Designing a nanobody against a secreted Mycobacterium protein

The target is a secreted protein from Mycobacterium, possibly just one domain of it, and the binder is a 122-residue nanobody. Every structure here is modelled, and every gain, loss or tie in binding is a computed estimate rather than a measurement.

Target sequence: MTTIKVLRAAALGVLAANMTLLASTPVDAGPPDWCTSVTAPDNQLTPCYRSYTLGQSWARQAFLHETTSVGKRPRDVIGTAQQAADFCRAGLLQVPSELRPDQRAFLMGCAEVLGGLAESHGIKW

Starting nanobody: QVQLQESGGGLVQAGGSLRLSCAASGSTSFLFASGWYRQAPGKEREFVATIALNDITTYADSVKGRFTISRDNAKNTVYLQMNSLKPEDTAVYYCAVIPLVSPSYGEPPGYWGQGTQVTVSS

A model of the two together, with the target as the first chain:
């Protein structure tokens, strides 16, 4: 149903602007075009891609924690686009400085996961 | 509360290897980041290595290529494989973790182990 293009556009612009964040999109949409996964020729993961996947991982685990361990309903965690954006920004603030995260990439990865979680729980933003 | 149990330290000759383990227990559900630090006599505690949720690792320049951090999420345990050990690696090694916390909590607390002695003889 959903397309990666809508989520990428929303994550690039709307997450920074806060309001019309995210249409429905599949989980695992992949990194945006400006965030290549490996360097040539040494085939090392880029800092951008590492931050993108960190944002994805944080979002999955933090949402699970809030909805099972803390006991919040999904709609109370990510019921609005603003809540989702705030959730992702809070995650970015928890990243150890030694990792030197690419903030845009982290927020993109986080937003894509939350978009999929919202869809799976019947939440429209 | 998180409790950390380090093991694997000891005495080893230069060029040798050791593997440190740090098992986390208590009320932790998930660890956002785990790492190793070390403190030699008369020196400040220094960073050695970290590993985050997505297996992103970072190493101090002095240990790159010789030390490898890894983890086993099923056992909630983090490891430090130390190869090509030098006398300069002699220190007490501390495990440290940062739990994943609720977004409303603010900055998460860090937890430290009691340390395990590593001694590298010439």
């Amino acid at each position: 149903m959903t397309t990666i293009k809508v989520l990428r556009a929303a994550a690039l612009g709307v997450l920074a602007a806060n309001m019309t964040l995210l249409a429905s999109t599949p989980v695992d949409a992949g990194p945006p075009d400006w965030c290549t996964s490996v360097t040539a020729p040494d085939n090392q993961l880029t800092p951008c891609y590492r931050s993108y996947t960190l944002g994805q991982s944080w979002a999955r685990q933090a949402f699970l924690h809030e909805t099972t361990s803390v006991g919040k309903r999904p709609r109370d965690v990510i019921g609005t686009a603003q809540q989702a954006a705030d959730f992702c920004r809070a995650g970015l603030l928890q990243v150890p400085s030694e990792l030197r995260p690419d903030q845009r990439a982290f927020l993109m990865g986080c937003a894509e996961v939350l978009g999929g979680l919202a869809e799976s729980h019947g939440i429209k933003w | 509360q998180v409790q950390l149990q380090e093991s694997g330290g000891g005495l080893v000759q230069a060029g040798g290897s050791l593997r440190l383990s740090c098992a986390a227990s208590g009320s932790t559900s998930f660890l956002f980041a785990s790492g190793w630090y070390r403190q030699a006599p008369g020196k400040e505690r220094e960073f050695v290595a970290t590993i985050a949720l997505n297996d992103i690792t970072t190493y101090a320049d002095s240990v790159k290529g010789r030390f490898t951090i890894s983890r086993d999420n099923a056992k909630n345990t983090v490891y430090l494989q130390m190869n090509s050990l030098k006398p300069e690696d002699t220190a007490v090694y501390y495990c440290a973790v940062i739990p994943l916390v609720s977004p409303s909590y603010g900055e998460p607390p860090g937890y430290w182990g009691q340390g395990t002695q590593v001694t590298v003889s010439s």

Numbering runs sequentially along each chain, with no antibody scheme. The starting design sets all three CDRs against a mostly helical surface. In CDR1, F30 lies against target Q61 and L64, and F32 against target W58, Q94, V95 and P96. In CDR2, L53 rests on target S57, W58 and Q61, N54 hydrogen bonds to target T53 and the backbone of R50, and I56 leans on that arginine. In CDR3, L100 covers target Q61, A62 and H65, S102 hydrogen bonds to target E66, P103 sits against target W58, E66 and F87, and P108 meets target Q94.

Each step mutates the template, meaning the best design so far, and is compared with it. Mutations always refer to the nanobody.

Step 1. So here's the deal with the F30H plus N54E variant: it is predicted to bind about the same. Histidine only grazes target Q61, where phenylalanine covered Q61 and L64. The longer glutamate gives up asparagine's hydrogen bonds and rests on target S57. New contacts may compensate: binder F32 reaches target L54, framework Y37 hydrogen bonds to target E98, and binder T50 meets target L99. The template stays.

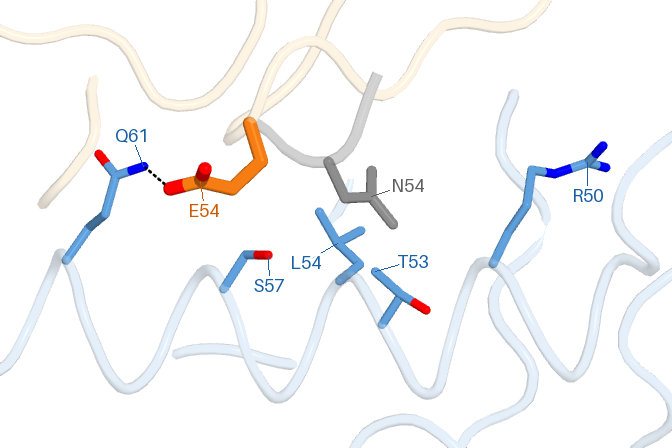
N54E near target R50, T53, L54, S57 and Q61, with the old side chain gray, the new one orange and target residues blue. Throughout, dashed lines are the polar contacts of just the one model drawn; the text follows the consensus of the predictions, so the two can differ.

Step 2. Predicted binding under F32W plus N54M is impaired. The variant has no reliable placement, so there are no new contacts to read. Tryptophan may be too bulky beside target W58 and P96, and methionine cannot make asparagine's side-chain hydrogen bonds, but either could be responsible. Both are dropped.

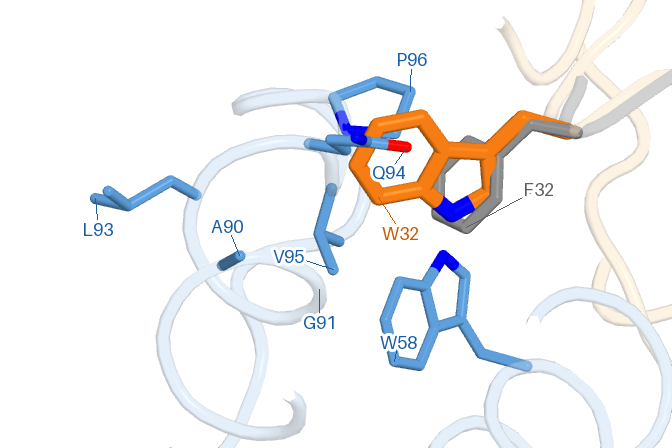
F32W laid onto the template's pose, with target W58, A90, G91 and L93 through P96.

Step 3. Modelled binding after V101E is about the same. Valine and glutamate both just brush target H65 and Q94, so this CDR3 position seems peripheral enough to accept a charge. Elsewhere, binder Y37 and T57 gain hydrogen bonds, while binder N54 loses its bond to the target R50 backbone and F32 leaves target P96. Valine stays.

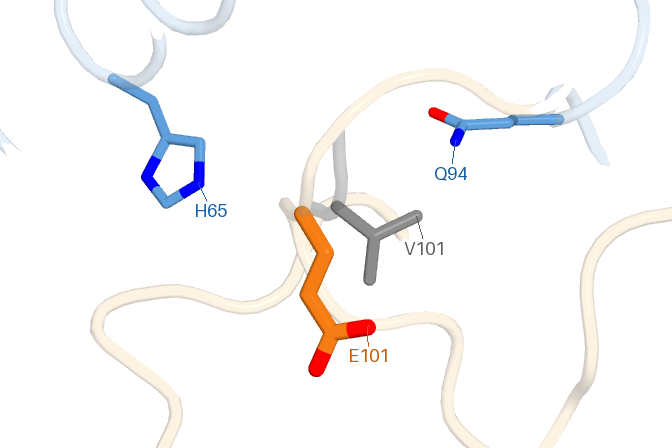
V101E beside target H65 and Q94.

Step 4. The predicted effect of S102R on binding is unfavorable. Serine hydrogen bonds to target E66, and an arginine facing a glutamate sounds attractive, but the variant finds no convincing pose. Presumably a site that suits a short hydroxyl side chain cannot accommodate one this long. It is discarded.

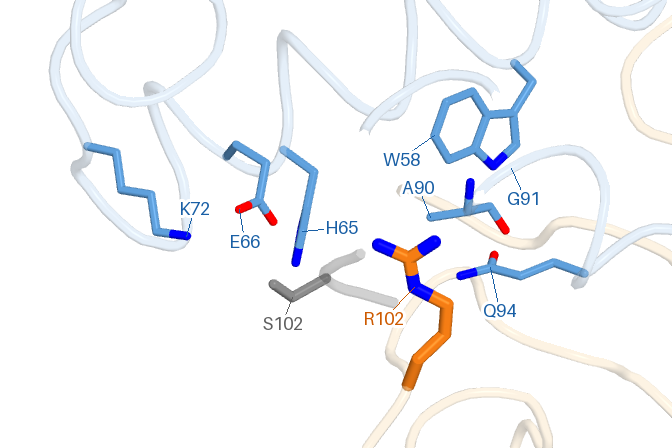
S102R laid onto the template's pose, among target residues including W58, H65, E66 and K72.

Step 5. With L53V, the nanobody is expected to bind worse. Leucine spans target S57, W58 and Q61, whereas the valine variant cannot be placed with confidence. Valine is also hydrophobic, but it is shorter and branches next to the backbone, so it probably lacks the reach. Leucine stays.

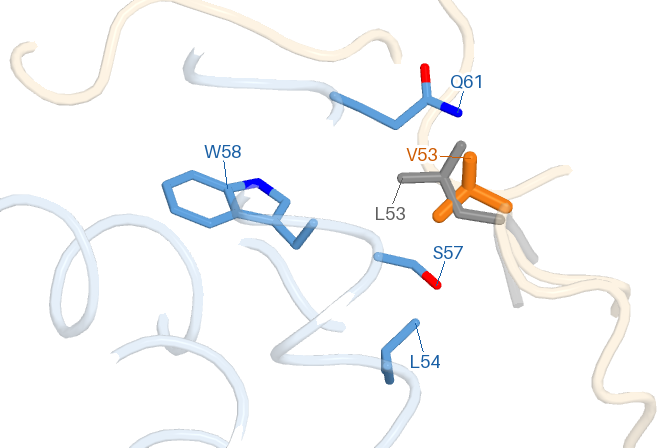
L53V facing target L54, S57, W58 and Q61.

Step 6. Binding under S102T is predicted to be preserved. Threonine keeps the hydrogen bond to target E66 and adds packing against target A62, H65 and E66. However, the pose shifts: binder Y37 and I98 gain contacts, while binder L53, L100 and P103 each lose some. It looks like an even trade, and the template is unchanged.

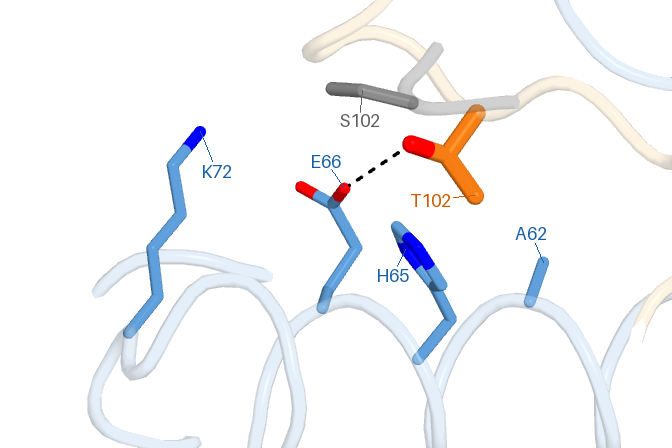
S102T with target A62, H65, E66 and K72.

Step 7. Computed binding after F32I plus T58V is stronger. Isoleucine touches less than phenylalanine did, keeping only target Q94. In CDR2, T58 hardly met target E98 and L99, but valine, with a methyl in place of the hydroxyl, settles on L99. Binder T50 and A52 also close on that leucine, and Y37 hydrogen bonds to target E98. Better burial of target L99 is a plausible explanation, though neither mutation is tested alone. The pair becomes the new template.

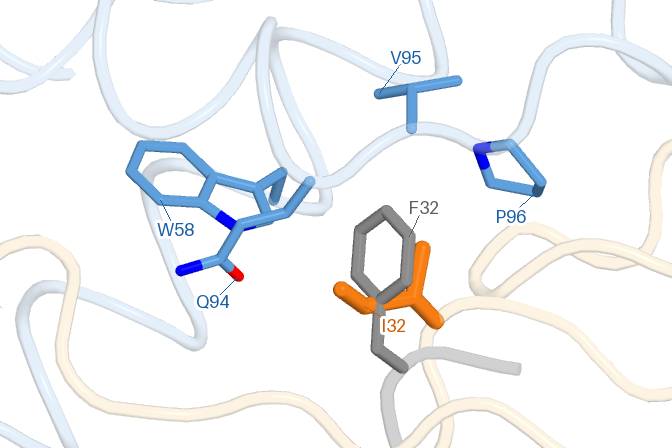
F32I near target W58, Q94, V95 and P96.

Step 8. For S102L, the predicted effect is strongly unfavorable, and no dependable pose emerges. Leucine adds bulk and removes the hydroxyl that bonds to target E66. Taken with arginine and threonine, this suggests the position needs a small hydrogen-bond donor. Serine stays.

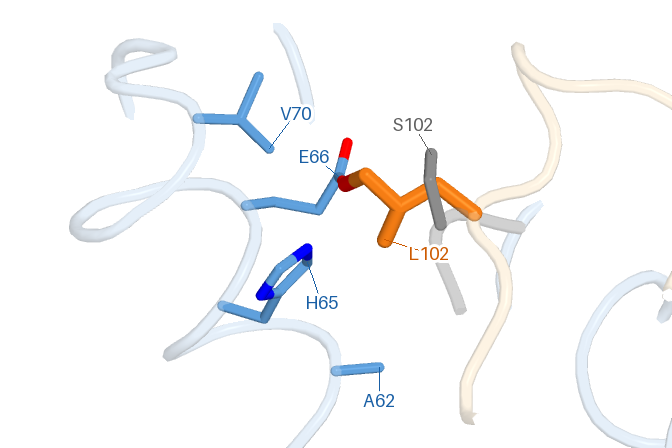
S102L among target A62, H65, E66 and V70.

Step 9. Here's the deal with Y111D: it is predicted to bind far worse. This tyrosine at the end of CDR3 only skims target M1, yet the aspartate variant has no trustworthy pose. The contacts don't explain that, though the ring may help support the loop. The mutation is dropped.

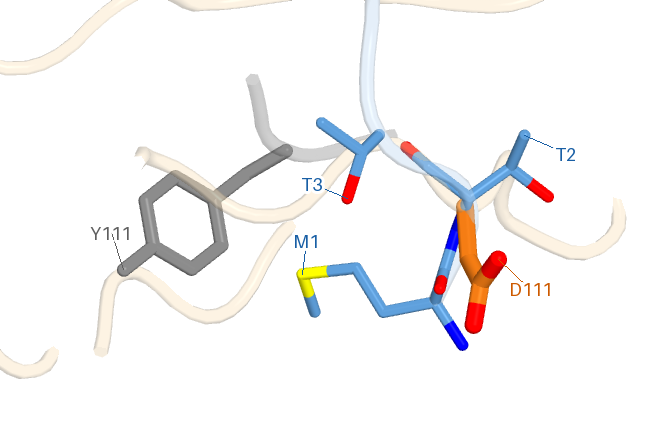
Y111D laid onto the template's pose, near target M1, T2 and T3.

Step 10. Modelled binding under L53F plus I56L is roughly preserved. Phenylalanine keeps target S57 and W58 and trades Q61 for L54. Leucine at 56 keeps target R50 and also reaches target L99. A larger hydrophobe evidently fits at 53, at least in this pairing, but without a clear gain neither mutation is kept.

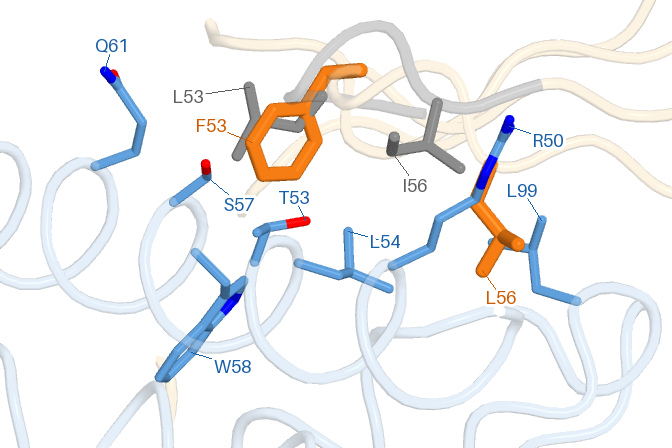
L53F and I56L with target R50, T53, L54, S57, W58, Q61 and L99.

Step 11. Binding after L53T is predicted to be weaker. Threonine makes only glancing contact with target L54 and S57, losing leucine's hold on W58 and Q61. As with valine, a short, branched side chain seems unable to cover this stretch of helix. The template stands.

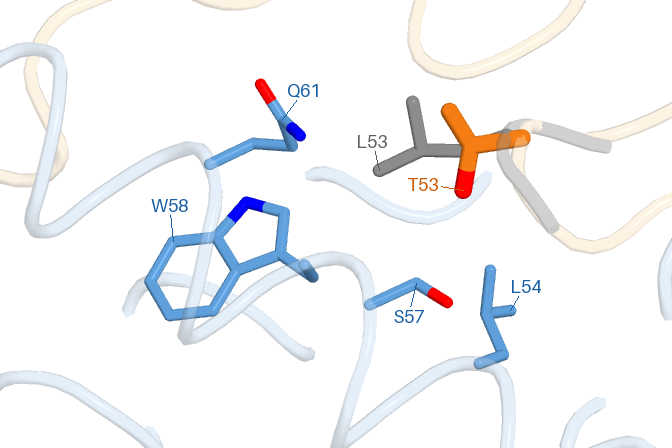
L53T opposite target L54, S57, W58 and Q61.

Step 12. The computed effect of Y111N on binding is strongly unfavorable, again without a credible pose. Asparagine is neutral, so aspartate's charge is unlikely to be the whole story in step 9. Losing the tyrosine is the common factor, although its faint contact with target M1 still offers no explanation. Tyrosine stays.

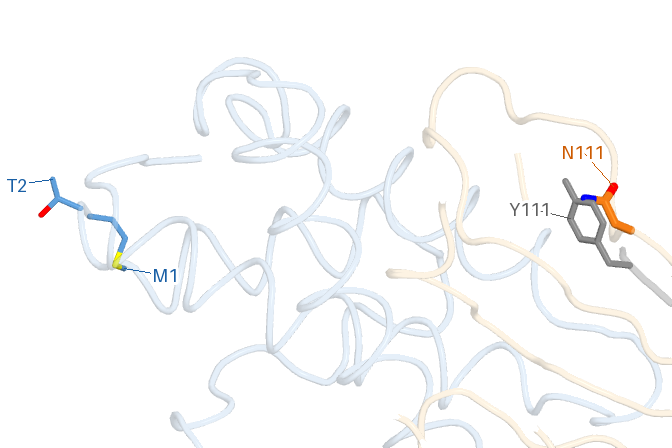
Y111N near target M1 and T2.

Step 13. The A52W variant is expected to bind worse. Alanine in CDR2 sits against target L99, and tryptophan extends that contact to target V95 and P96. Meanwhile, binder A33 leaves target P96, binder Y37 loses its hydrogen bond to target E98, and binder N54 loses its bond to target T53. The big ring probably wedges its neighbors away, and it is not kept.

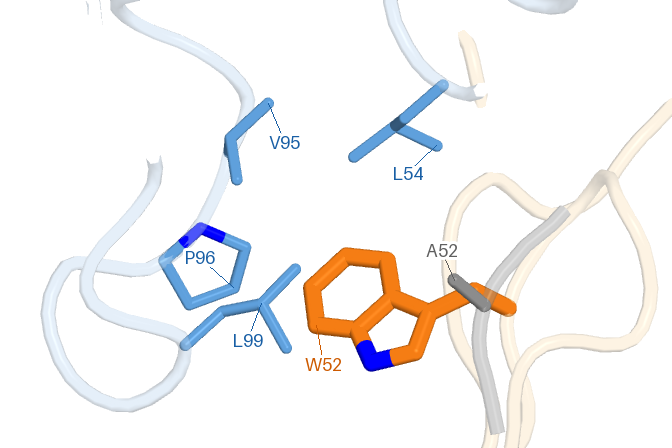
A52W with target L54, V95, P96 and L99.

Step 14. Predicted binding under I56T is improved. Threonine lies against target R50 just as isoleucine did, and binder I32 picks up target W58. A smaller, polar side chain may be more comfortable beside a charged arginine, but no new hydrogen bond appears, so the contacts explain this only partly. I56T joins the template.

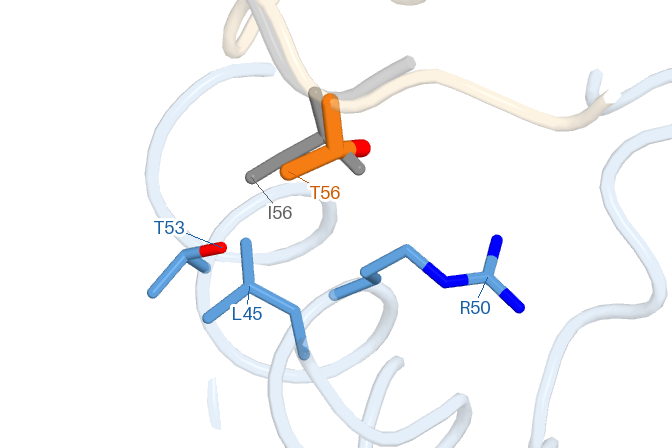
I56T near target L45, R50 and T53.

Step 15. Modelled binding after G110R is stronger. Glycine in CDR3 had no lasting contact with the target, while arginine forms a salt bridge with target E98. Target Q94 now hydrogen bonds to the backbone at binder S102 and G106 instead of V101, and binder I32 loses target W58. The salt bridge is the likeliest source of the gain, since it adds a complementary charge without sacrificing an existing side chain. G110R is carried forward.

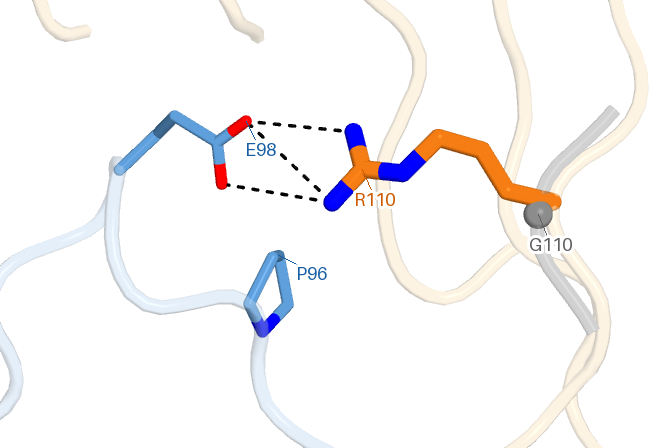
G110R with target P96 and E98.

Step 16. For I32M plus N54H, the predicted effect is unfavorable. Methionine trades isoleucine's contact with target Q94 for a broad patch on target L54, W58, V95 and P96. Histidine loses asparagine's hydrogen bonds and merely brushes target T53 and S57. Binder A33 also leaves target P96, and binder L53 slides from target Q61 to L54. The lost bonds may outweigh the extra packing, but the two mutations can't be separated. Both are dropped.

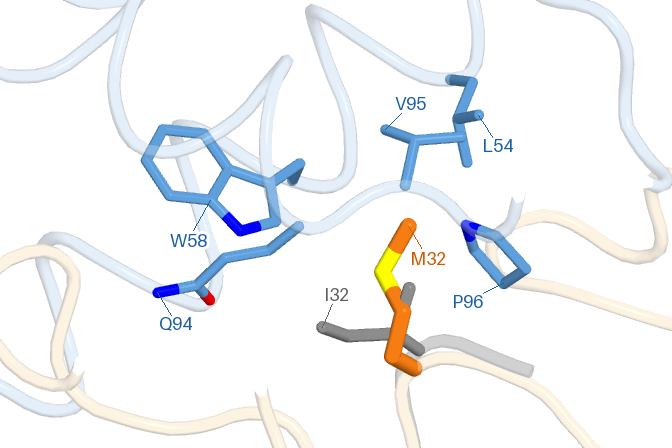
I32M among target L54, W58, Q94, V95 and P96.

Step 17. The deal with G106S is that it should bind about the same, as modelled. Glycine's backbone hydrogen bond to target Q94 disappears, and serine finds no stable partner. In exchange, binder P103 and Y105 reach target A90, and binder I32 regains target W58. CDR3 appears to resettle at little cost, and glycine stays.

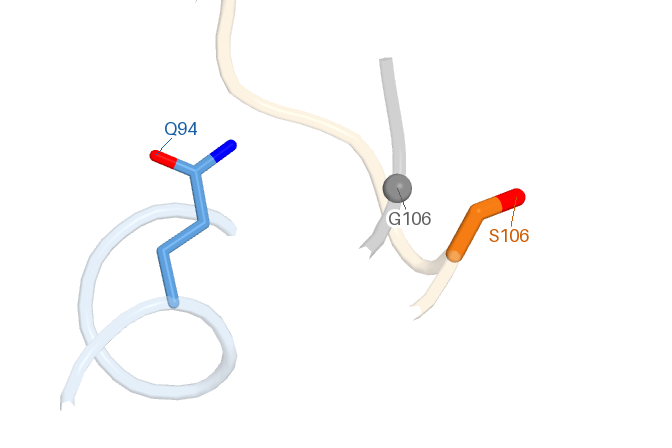
G106S beside target Q94.

Step 18. Binding under N54D is predicted to be impaired. Aspartate still hydrogen bonds to target T53 and gains a bond to the target L54 backbone, while the binder V101 backbone bonds to target Q94. However, the bond to the target R50 backbone is gone. Asparagine's amide can donate to a backbone carbonyl and a carboxylate cannot, which may account for the drop despite their similar shapes. Asparagine stays.

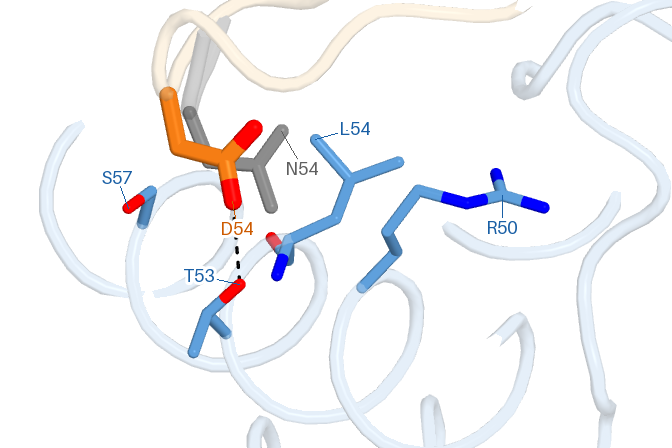
N54D with target R50, T53, L54 and S57.

The best design overall is the template from step 15, carrying F32I, I56T, T58V and G110R. It is predicted to bind far better than the starting design, and its interface is modelled with confidence.

Final sequence: QVQLQESGGGLVQAGGSLRLSCAASGSTSFLIASGWYRQAPGKEREFVATIALNDTTVYADSVKGRFTISRDNAKNTVYLQMNSLKPEDTAVYYCAVIPLVSPSYGEPPRYWGQGTQVTVSS

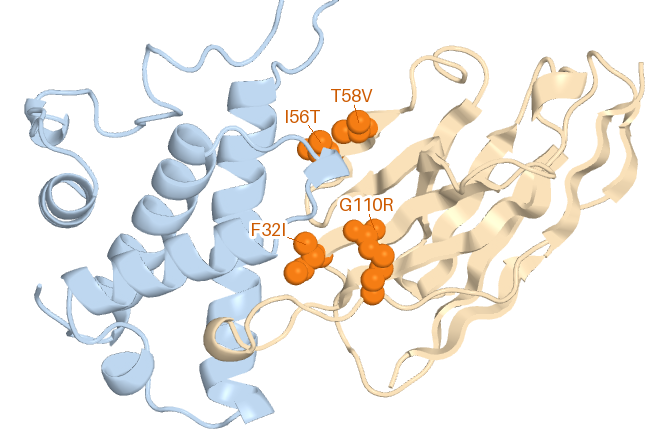
The final complex, with the target pale blue, the nanobody pale orange and the side chains that differ from the start as orange spheres.

So what does this target want? Along the helix from target R50 to E66, the predictions favor hydrophobic packing flanked by short polar side chains. Binder 53 needs leucine or something with similar reach toward target W58, backed by binder L100 and P103 in CDR3. Binder 102 needs serine or threonine for target E66. Asparagine is the safest choice at binder 54, although glutamate is tolerated alongside F30H, and threonine is preferred to isoleucine at binder 56.

Around target Q94 to L99, the predictions favor compact side chains: isoleucine at binder 32 paired with valine at 58, and alanine at 52, with the last two resting on target L99. Target E98 is best served by arginine at binder 110 together with framework Y37. Binder 101 and 106 look more forgiving.

The modelled results argue against tryptophan at binder 52, valine or threonine at 53, aspartate at 54, arginine or leucine at 102, and trading Y111 for a small polar residue. Touching more of the target is not enough to improve predicted binding, especially when it costs hydrogen bonds already in place.